Substitutions in a nanobody designed against a Catenibacterium DUF2599 protein

The target was a DUF2599 domain-containing protein from Catenibacterium, possibly one domain of it: MDMLKASIKTYTYNEYFKSVKWITRKGVVSLSITPTSKLYGRTYNNANVLAVHAATAWSLLYKKHKSSSKWKNTASLEAQFNCHVIFAGPNKTPWNIEPHRTETNWAIVVKNFCNP

The starting nanobody, numbered sequentially like the target, was: QVQLVESGGGSVQAGGSLRLSCAASGNIFRVNVMGWFRQGPGKEREGVASIITAVDITYYTDSVKGRFTISQDNAKNTIYLQMNSLKPEDTAMYFCAGAQYLHRDQLAVENYDYWGRGTQVTVSS

Computed backbone of the complex, before any changes:
Amino acid sequence: MDMLKASIKTYTYNEYFKSVKWITRKGVVSLSITPTSKLYGRTYNNANVLAVHAATAWSLLYKKHKSSSKWKNTASLEAQFNCHVIFAGPNKTPWNIEPHRTETNWAIVVKNFCNP
Amino acid sequence: QVQLVESGGGSVQAGGSLRLSCAASGNIFRVNVMGWFRQGPGKEREGVASIITAVDITYYTDSVKGRFTISQDNAKNTIYLQMNSLKPEDTAMYFCAGAQYLHRDQLAVENYDYWGRGTQVTVSS
């Protein structure tokens, strides 16, 4: 167990997410996520702390939205979500994750700007 | 809070090689992308090469492809630029830069948050 992880206060769904909604743009379905600053890397001084918040927020997002008929390809959506947390941050909100995408390889997801 | 220190600049004849280094220190958690930029006499600063450090993905401007190689030593928080087959037009002040977030153009000056003071490279004909 990561000792730093054990001491980190985590937050609720509404404390991580300002808005989460399904949108369609040019025939492409996305889950459009507007995070709060609790999901920005800039809020924390430690990558392990950010990783704990990202994992917690992902679990909350998954639990709330997984039963939607639009939800597909969970592993790819998780990679897309984590990529936005680390590499998009506040610069490109909302974060759009796209169920039609199947790619799960981290380097490929990052290379394609979190939407492989 | 992030310091970038370049080294390895100097004077060489055309066809020669140089290797630049850039060490990052301070709040390095905020440095996910690093790159090399250059500014020649009377010219604007331009991107040369960049690297997404966690995944070792590299980008190069067309004029240096096949001649320059960006690389890293993650244990030392250091990137390198191996410059081979140098030409007089490669003469410039070379700057190390860092950024937290990824942008579509990894060679655009405006997308980088942290900058070193630069190291001079002079290539004589």

All structures and binding outcomes reported here were computed, not measured.

After Phe29 to Leu in CDR1 and Val55 to Glu in CDR2, predicted binding was far weaker than for the starting design, which remained the incumbent. Phe29 had rested on target Gly41, Asn45, Asn46, Ala47 and Leu50, and Val55 on Trp106, Ala107 and Val110. No reliable pose emerged, although a charge beside that hydrophobic patch was plausibly costly.

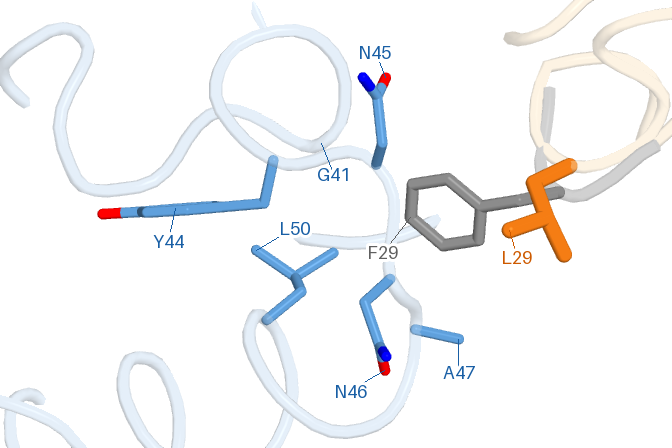
Phe29 to Leu near target Asn45, Asn46 and Ala47, with the old side chain gray, the new one orange and target residues blue. Each close-up shows one of several predicted models, with close polar atoms joined by dashes; some don't hold up in repeat predictions, and the text doesn't count them.

Ile52 to Val and Tyr59 to Trp in CDR2, with His103 to Arg in CDR3, yielded a binder predicted to grip more firmly, and it became the incumbent. Histidine had only grazed the target, whereas arginine hydrogen-bonded to the backbone of target Phe87 and Ala88 and lay against Lys92, despite their like charges. Val52 kept target Phe87 but lost Val110, which binder Ile57 picked up, and Trp59 brushed Phe113. The new hydrogen bonds offered a plausible explanation, though no substitution was isolated.

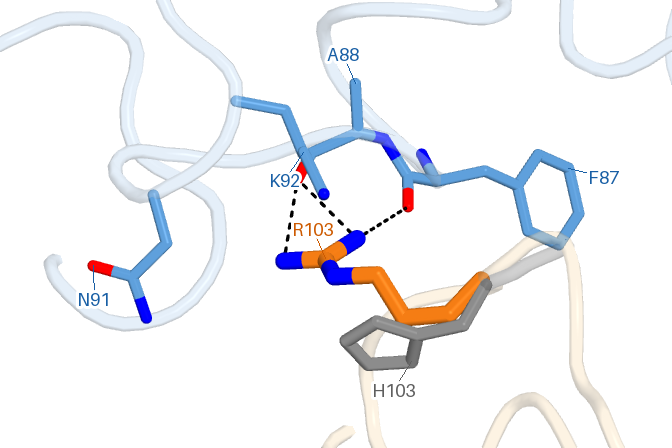
His103 to Arg near target Phe87, Ala88 and Lys92.

The candidate with Phe29 to Ile and Val55 to Met was predicted to bind less tightly than the incumbent. Isoleucine retained target Asn45, Asn46 and Ala47 but lost Tyr44 and Leu50, while methionine kept valine's partners. Binder Asn32 gained a hydrogen bond and Arg30 lost one. The smaller footprint at position 29 may have contributed.

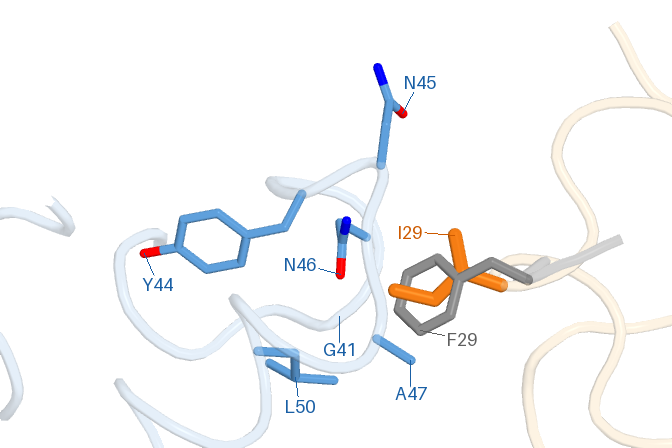
Phe29 to Ile near target Tyr44, Ala47 and Leu50.

Judged against the incumbent, Phe29 to Val with Arg104 to Ile in CDR3 conferred greatly diminished predicted binding. Arg104 had lain against target Phe113, an aromatic partner well suited to arginine's flat, charged end. Both replacements were shorter, but without a dependable pose their effects could not be traced.

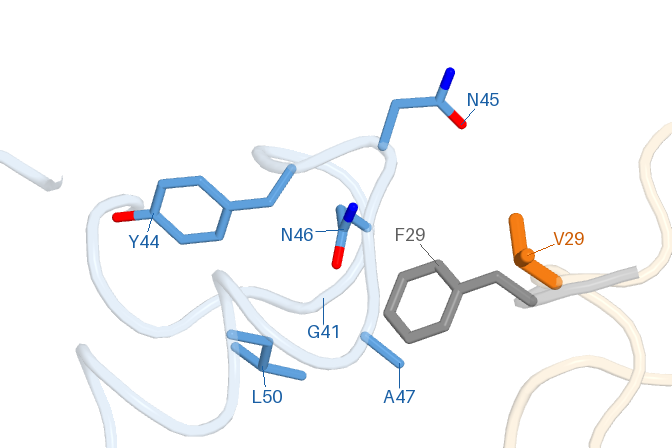
Phe29 to Val near target Asn45, Asn46 and Ala47.

For Phe29 to Leu with Arg104 to Leu, the computed result was a large loss relative to the incumbent. The complex again could not be placed reliably. Hydrophobic character alone apparently did not replace the ring on the target's Asn45 region and the arginine on Phe113 together.

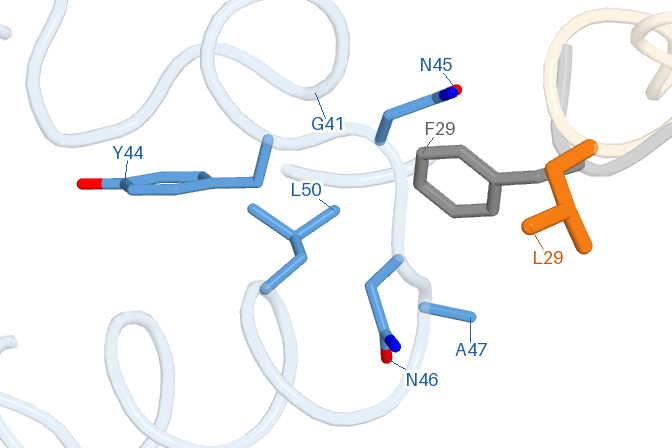
Phe29 to Leu near target Tyr44, Asn45 and Leu50.

With Phe29 to Tyr and Tyr101 to Arg, predicted affinity decreased sharply. Tyr101, in CDR3, had covered target Arg42 and Ile86 through Pro90, and hydrogen-bonded to the Arg42 backbone. No trustworthy pose remained. Arginine would replace that broad ring with a positive charge near target Arg42, though the added hydroxyl at position 29 could also have mattered.

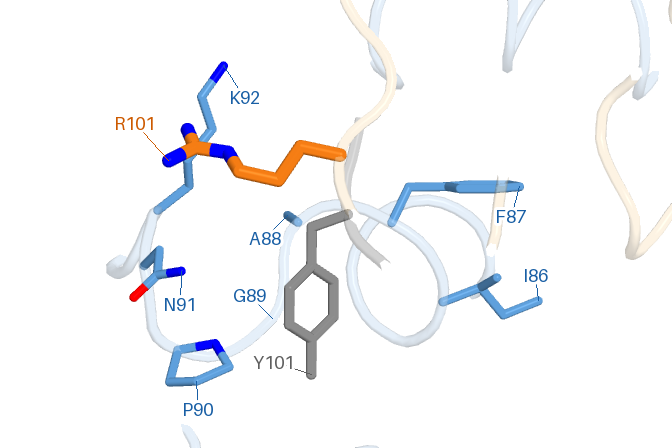
Tyr101 to Arg near target Ile86, Phe87 and Pro90.

Predicted binding after Asp56 to Gly in CDR2 and Gln106 to Thr in CDR3 was stronger, and both were carried forward. Neither original residue had touched the target steadily, nor did glycine. Thr106, however, settled against target Phe113, as did binder Trp59, while Phe29 lost target Tyr44 and Val55 loosened from Val110. Fuller enclosure of the Phe113 ring may have outweighed those losses.

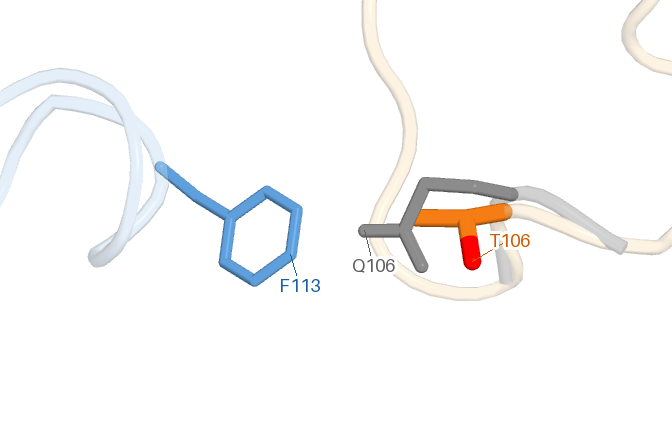
Gln106 to Thr near target Phe113.

Leu102 to Met and Arg103 to Pro, both in CDR3, yielded a binder expected to grip far less firmly than the incumbent. Methionine preserved leucine's backbone hydrogen bond to target Phe87 and its contacts with Phe87, Val110 and Phe113. Proline, which cannot donate hydrogen bonds, lost arginine's links to the Phe87 and Ala88 backbone, and binder Trp59 and Thr106 left Phe113. This pointed toward position 103 without isolating it.

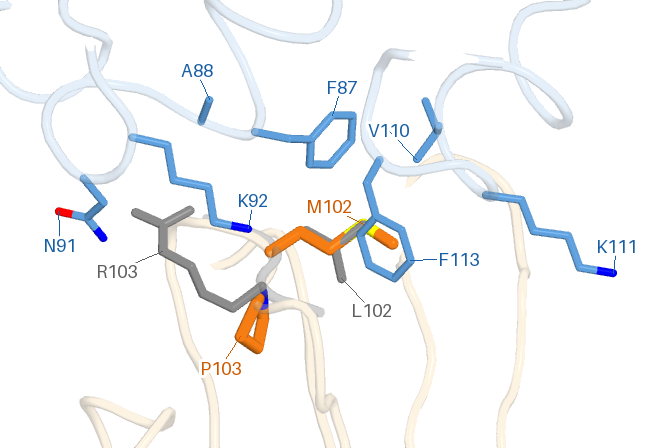
Leu102 to Met and Arg103 to Pro near target Phe87, Ala88 and Phe113.

The candidate with Ala54 to Ser in CDR2 and Glu110 to Lys in CDR3 was predicted to bind more tightly and became the incumbent. Neither original residue had made steady contact. Serine only skimmed target Phe87 and lysine had no lasting partner, so the contacts did not explain the gain.

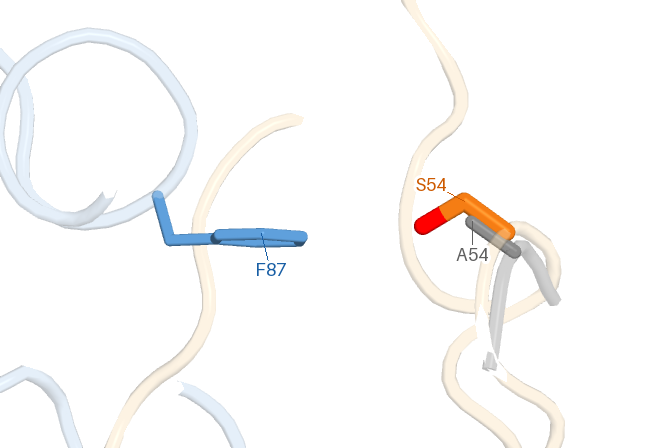
Ala54 to Ser near target Phe87.

Against this incumbent, Phe29 to Arg with Thr106 to Ser conferred diminished predicted binding. Arginine merely brushed target Asn46 and Ala47, where the ring had sat closely, and serine, lacking threonine's methyl group, lost Phe113. Either loss of nonpolar contact could have been responsible.

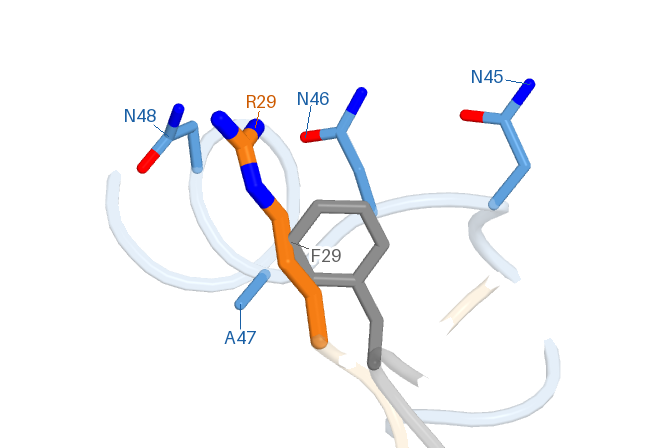
Phe29 to Arg near target Asn45, Asn46 and Ala47.

For Phe29 to Asn with Leu102 to Phe, the modelled result was a large loss in binding. The small, polar asparagine kept only a faint contact with target Asn45. Phe102 retained leucine's partners, but neighbouring Arg103 lost its hydrogen bonds to target Phe87 and Ala88, perhaps because the larger ring shifted the loop.

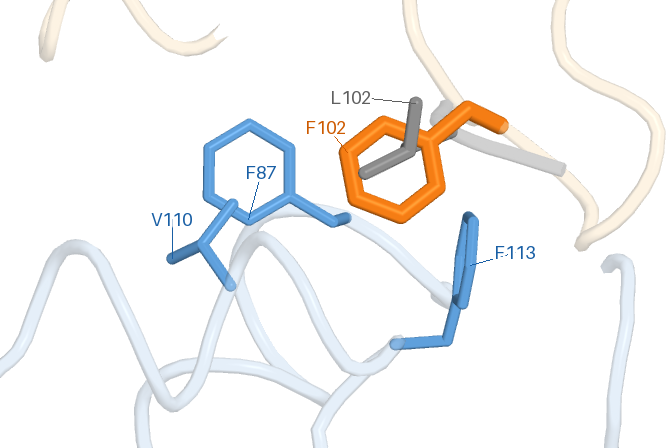
Leu102 to Phe near target Phe87, Val110 and Phe113.

With Arg30 to His and Asn32 to Ile in CDR1, expected affinity decreased. Histidine kept contact with target Arg42 and the hydrogen bond to Asn45, but bonded to the backbone of Tyr44 instead of Arg42. Isoleucine lay on Phe87 as asparagine had. Binder Tyr101 lost target Ile86 and Arg103 lost its bond to Phe87, suggesting that the disturbance spread to CDR3.

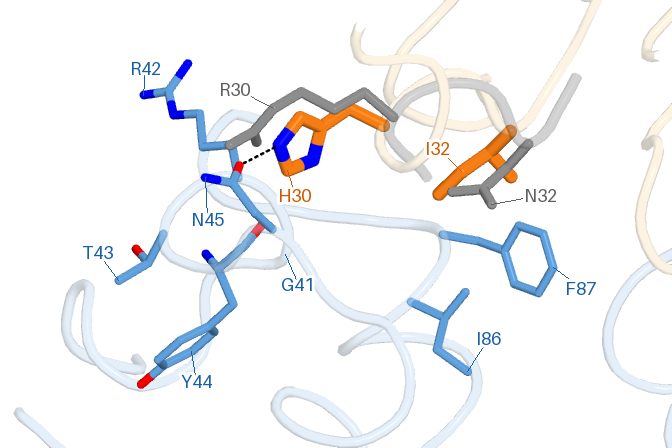
Arg30 to His and Asn32 to Ile near target Arg42, Tyr44, Asn45 and Phe87.

After Phe29 to Lys, Leu102 to Phe and Arg103 to Asn, predicted binding was far weaker. Lysine made no steady contact, and Phe102 kept its backbone hydrogen bond but lost target Val110. Asparagine, though able to donate hydrogen bonds, made none to the Phe87 and Ala88 backbone, perhaps for lack of reach.

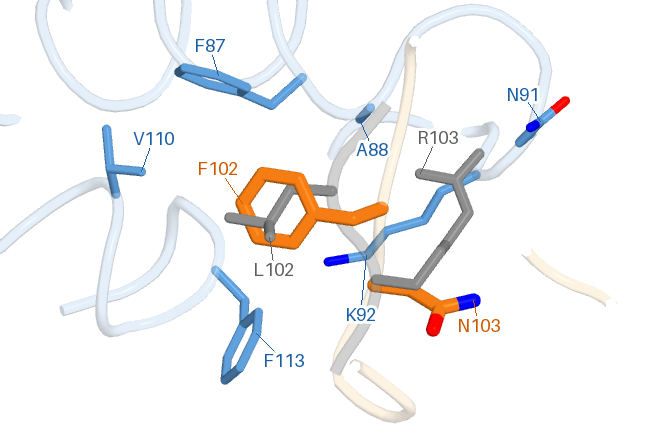
Leu102 to Phe and Arg103 to Asn near target Phe87, Ala88 and Val110.

Leu102 to Gly and Arg104 to Phe yielded a binder predicted to grip far less firmly than the incumbent. No credible pose was found. Glycine removed the side chain that had bridged target Phe87, Val110 and Phe113, and an aromatic replacement for the arginine on Phe113 apparently did not compensate.

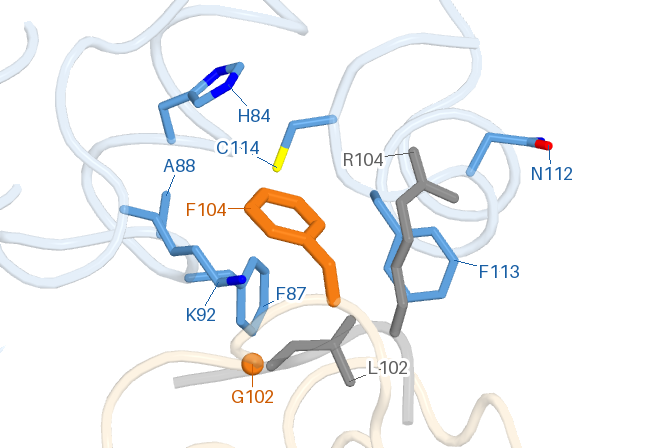
Leu102 to Gly and Arg104 to Phe near target Phe87 and Phe113.

The candidate with Val55 to Tyr, Tyr101 to Asp and Arg103 to Asp was predicted to bind much less tightly. Its pose was uncertain. Val55 had by then only grazed the target's Trp106 patch. The aspartates might have complemented target Arg42 and Lys92, but they removed both Tyr101's broad ring and Arg103's hydrogen-bond donors.

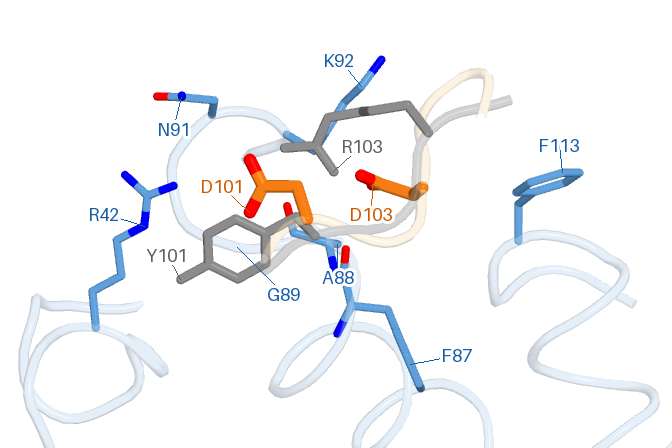
Tyr101 to Asp and Arg103 to Asp, laid onto the earlier design's pose near target Arg42, Phe87 and Lys92.

Judged against the incumbent, Leu102 to Ile with Arg103 to Gly conferred greatly diminished predicted binding. Isoleucine kept the backbone hydrogen bond to target Phe87 but lost Val110, and glycine gave up arginine's bonds to Phe87 and Ala88. A new hydrogen bond from binder Tyr101 to the target's Gly41 backbone did not appear to offset this.

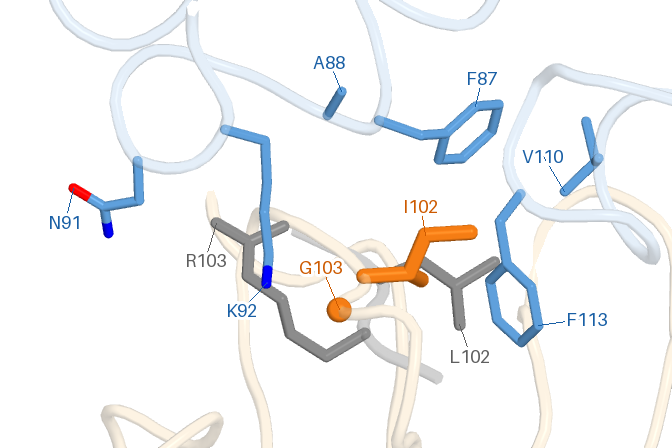
Leu102 to Ile and Arg103 to Gly near target Phe87, Ala88 and Val110.

For Tyr101 to Asp with Asp113 to Tyr in CDR3, the predicted result was a large loss in binding. No reliable pose was obtained. Because binder Asp113 had made no steady contact, removal of the ring covering target Arg42 and Ile86 through Pro90 was the likelier cause, although an effect on loop shape could not be excluded.

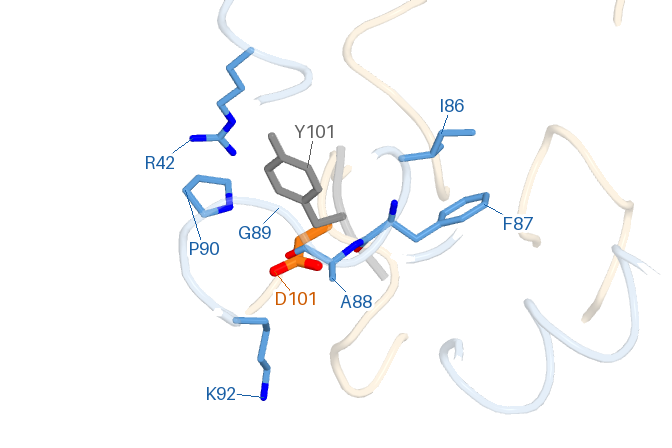
Tyr101 to Asp, laid onto the earlier design's pose near target Arg42, Phe87 and Pro90.

The best design carried Ile52 to Val, Ala54 to Ser, Asp56 to Gly, Tyr59 to Trp, His103 to Arg, Gln106 to Thr and Glu110 to Lys. It was predicted to bind far better than the start, with a confidently modelled interface.

Its sequence was: QVQLVESGGGSVQAGGSLRLSCAASGNIFRVNVMGWFRQGPGKEREGVASIVTSVGITWYTDSVKGRFTISQDNAKNTIYLQMNSLKPEDTAMYFCAGAQYLRRDTLAVKNYDYWGRGTQVTVSS

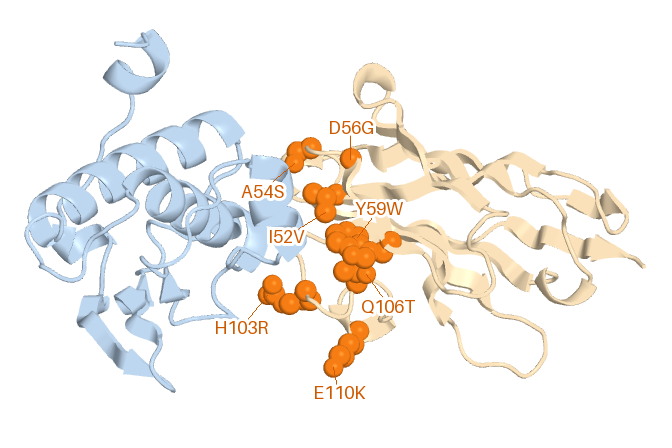
The whole final complex, with the target pale blue, the binder pale orange and side chains differing from the start as orange spheres.

Overall, the predictions favored a CDR3 fitted around target Phe87: an aromatic Tyr101 across Ile86 through Pro90, Leu102 against Phe87, Val110 and Phe113, and a long hydrogen-bond donor, Arg103, reaching the Phe87 and Ala88 backbone. Target Phe113 was best surrounded by binder Trp59, Arg104 and Thr106, while the aliphatic Val52 and Ile57 covered target Val110. In CDR1, the predictions favored Phe29 on target Asn45 through Ala47, Arg30 bonded to Arg42 and Asn45, and Asn32 on Phe87.

They disfavored replacing Phe29, putting a charge at position 101, shortening Arg103, or exchanging Leu102 or Arg104, even for other hydrophobic residues. Because substitutions always came in combination, these preferences remained inferences rather than isolated effects.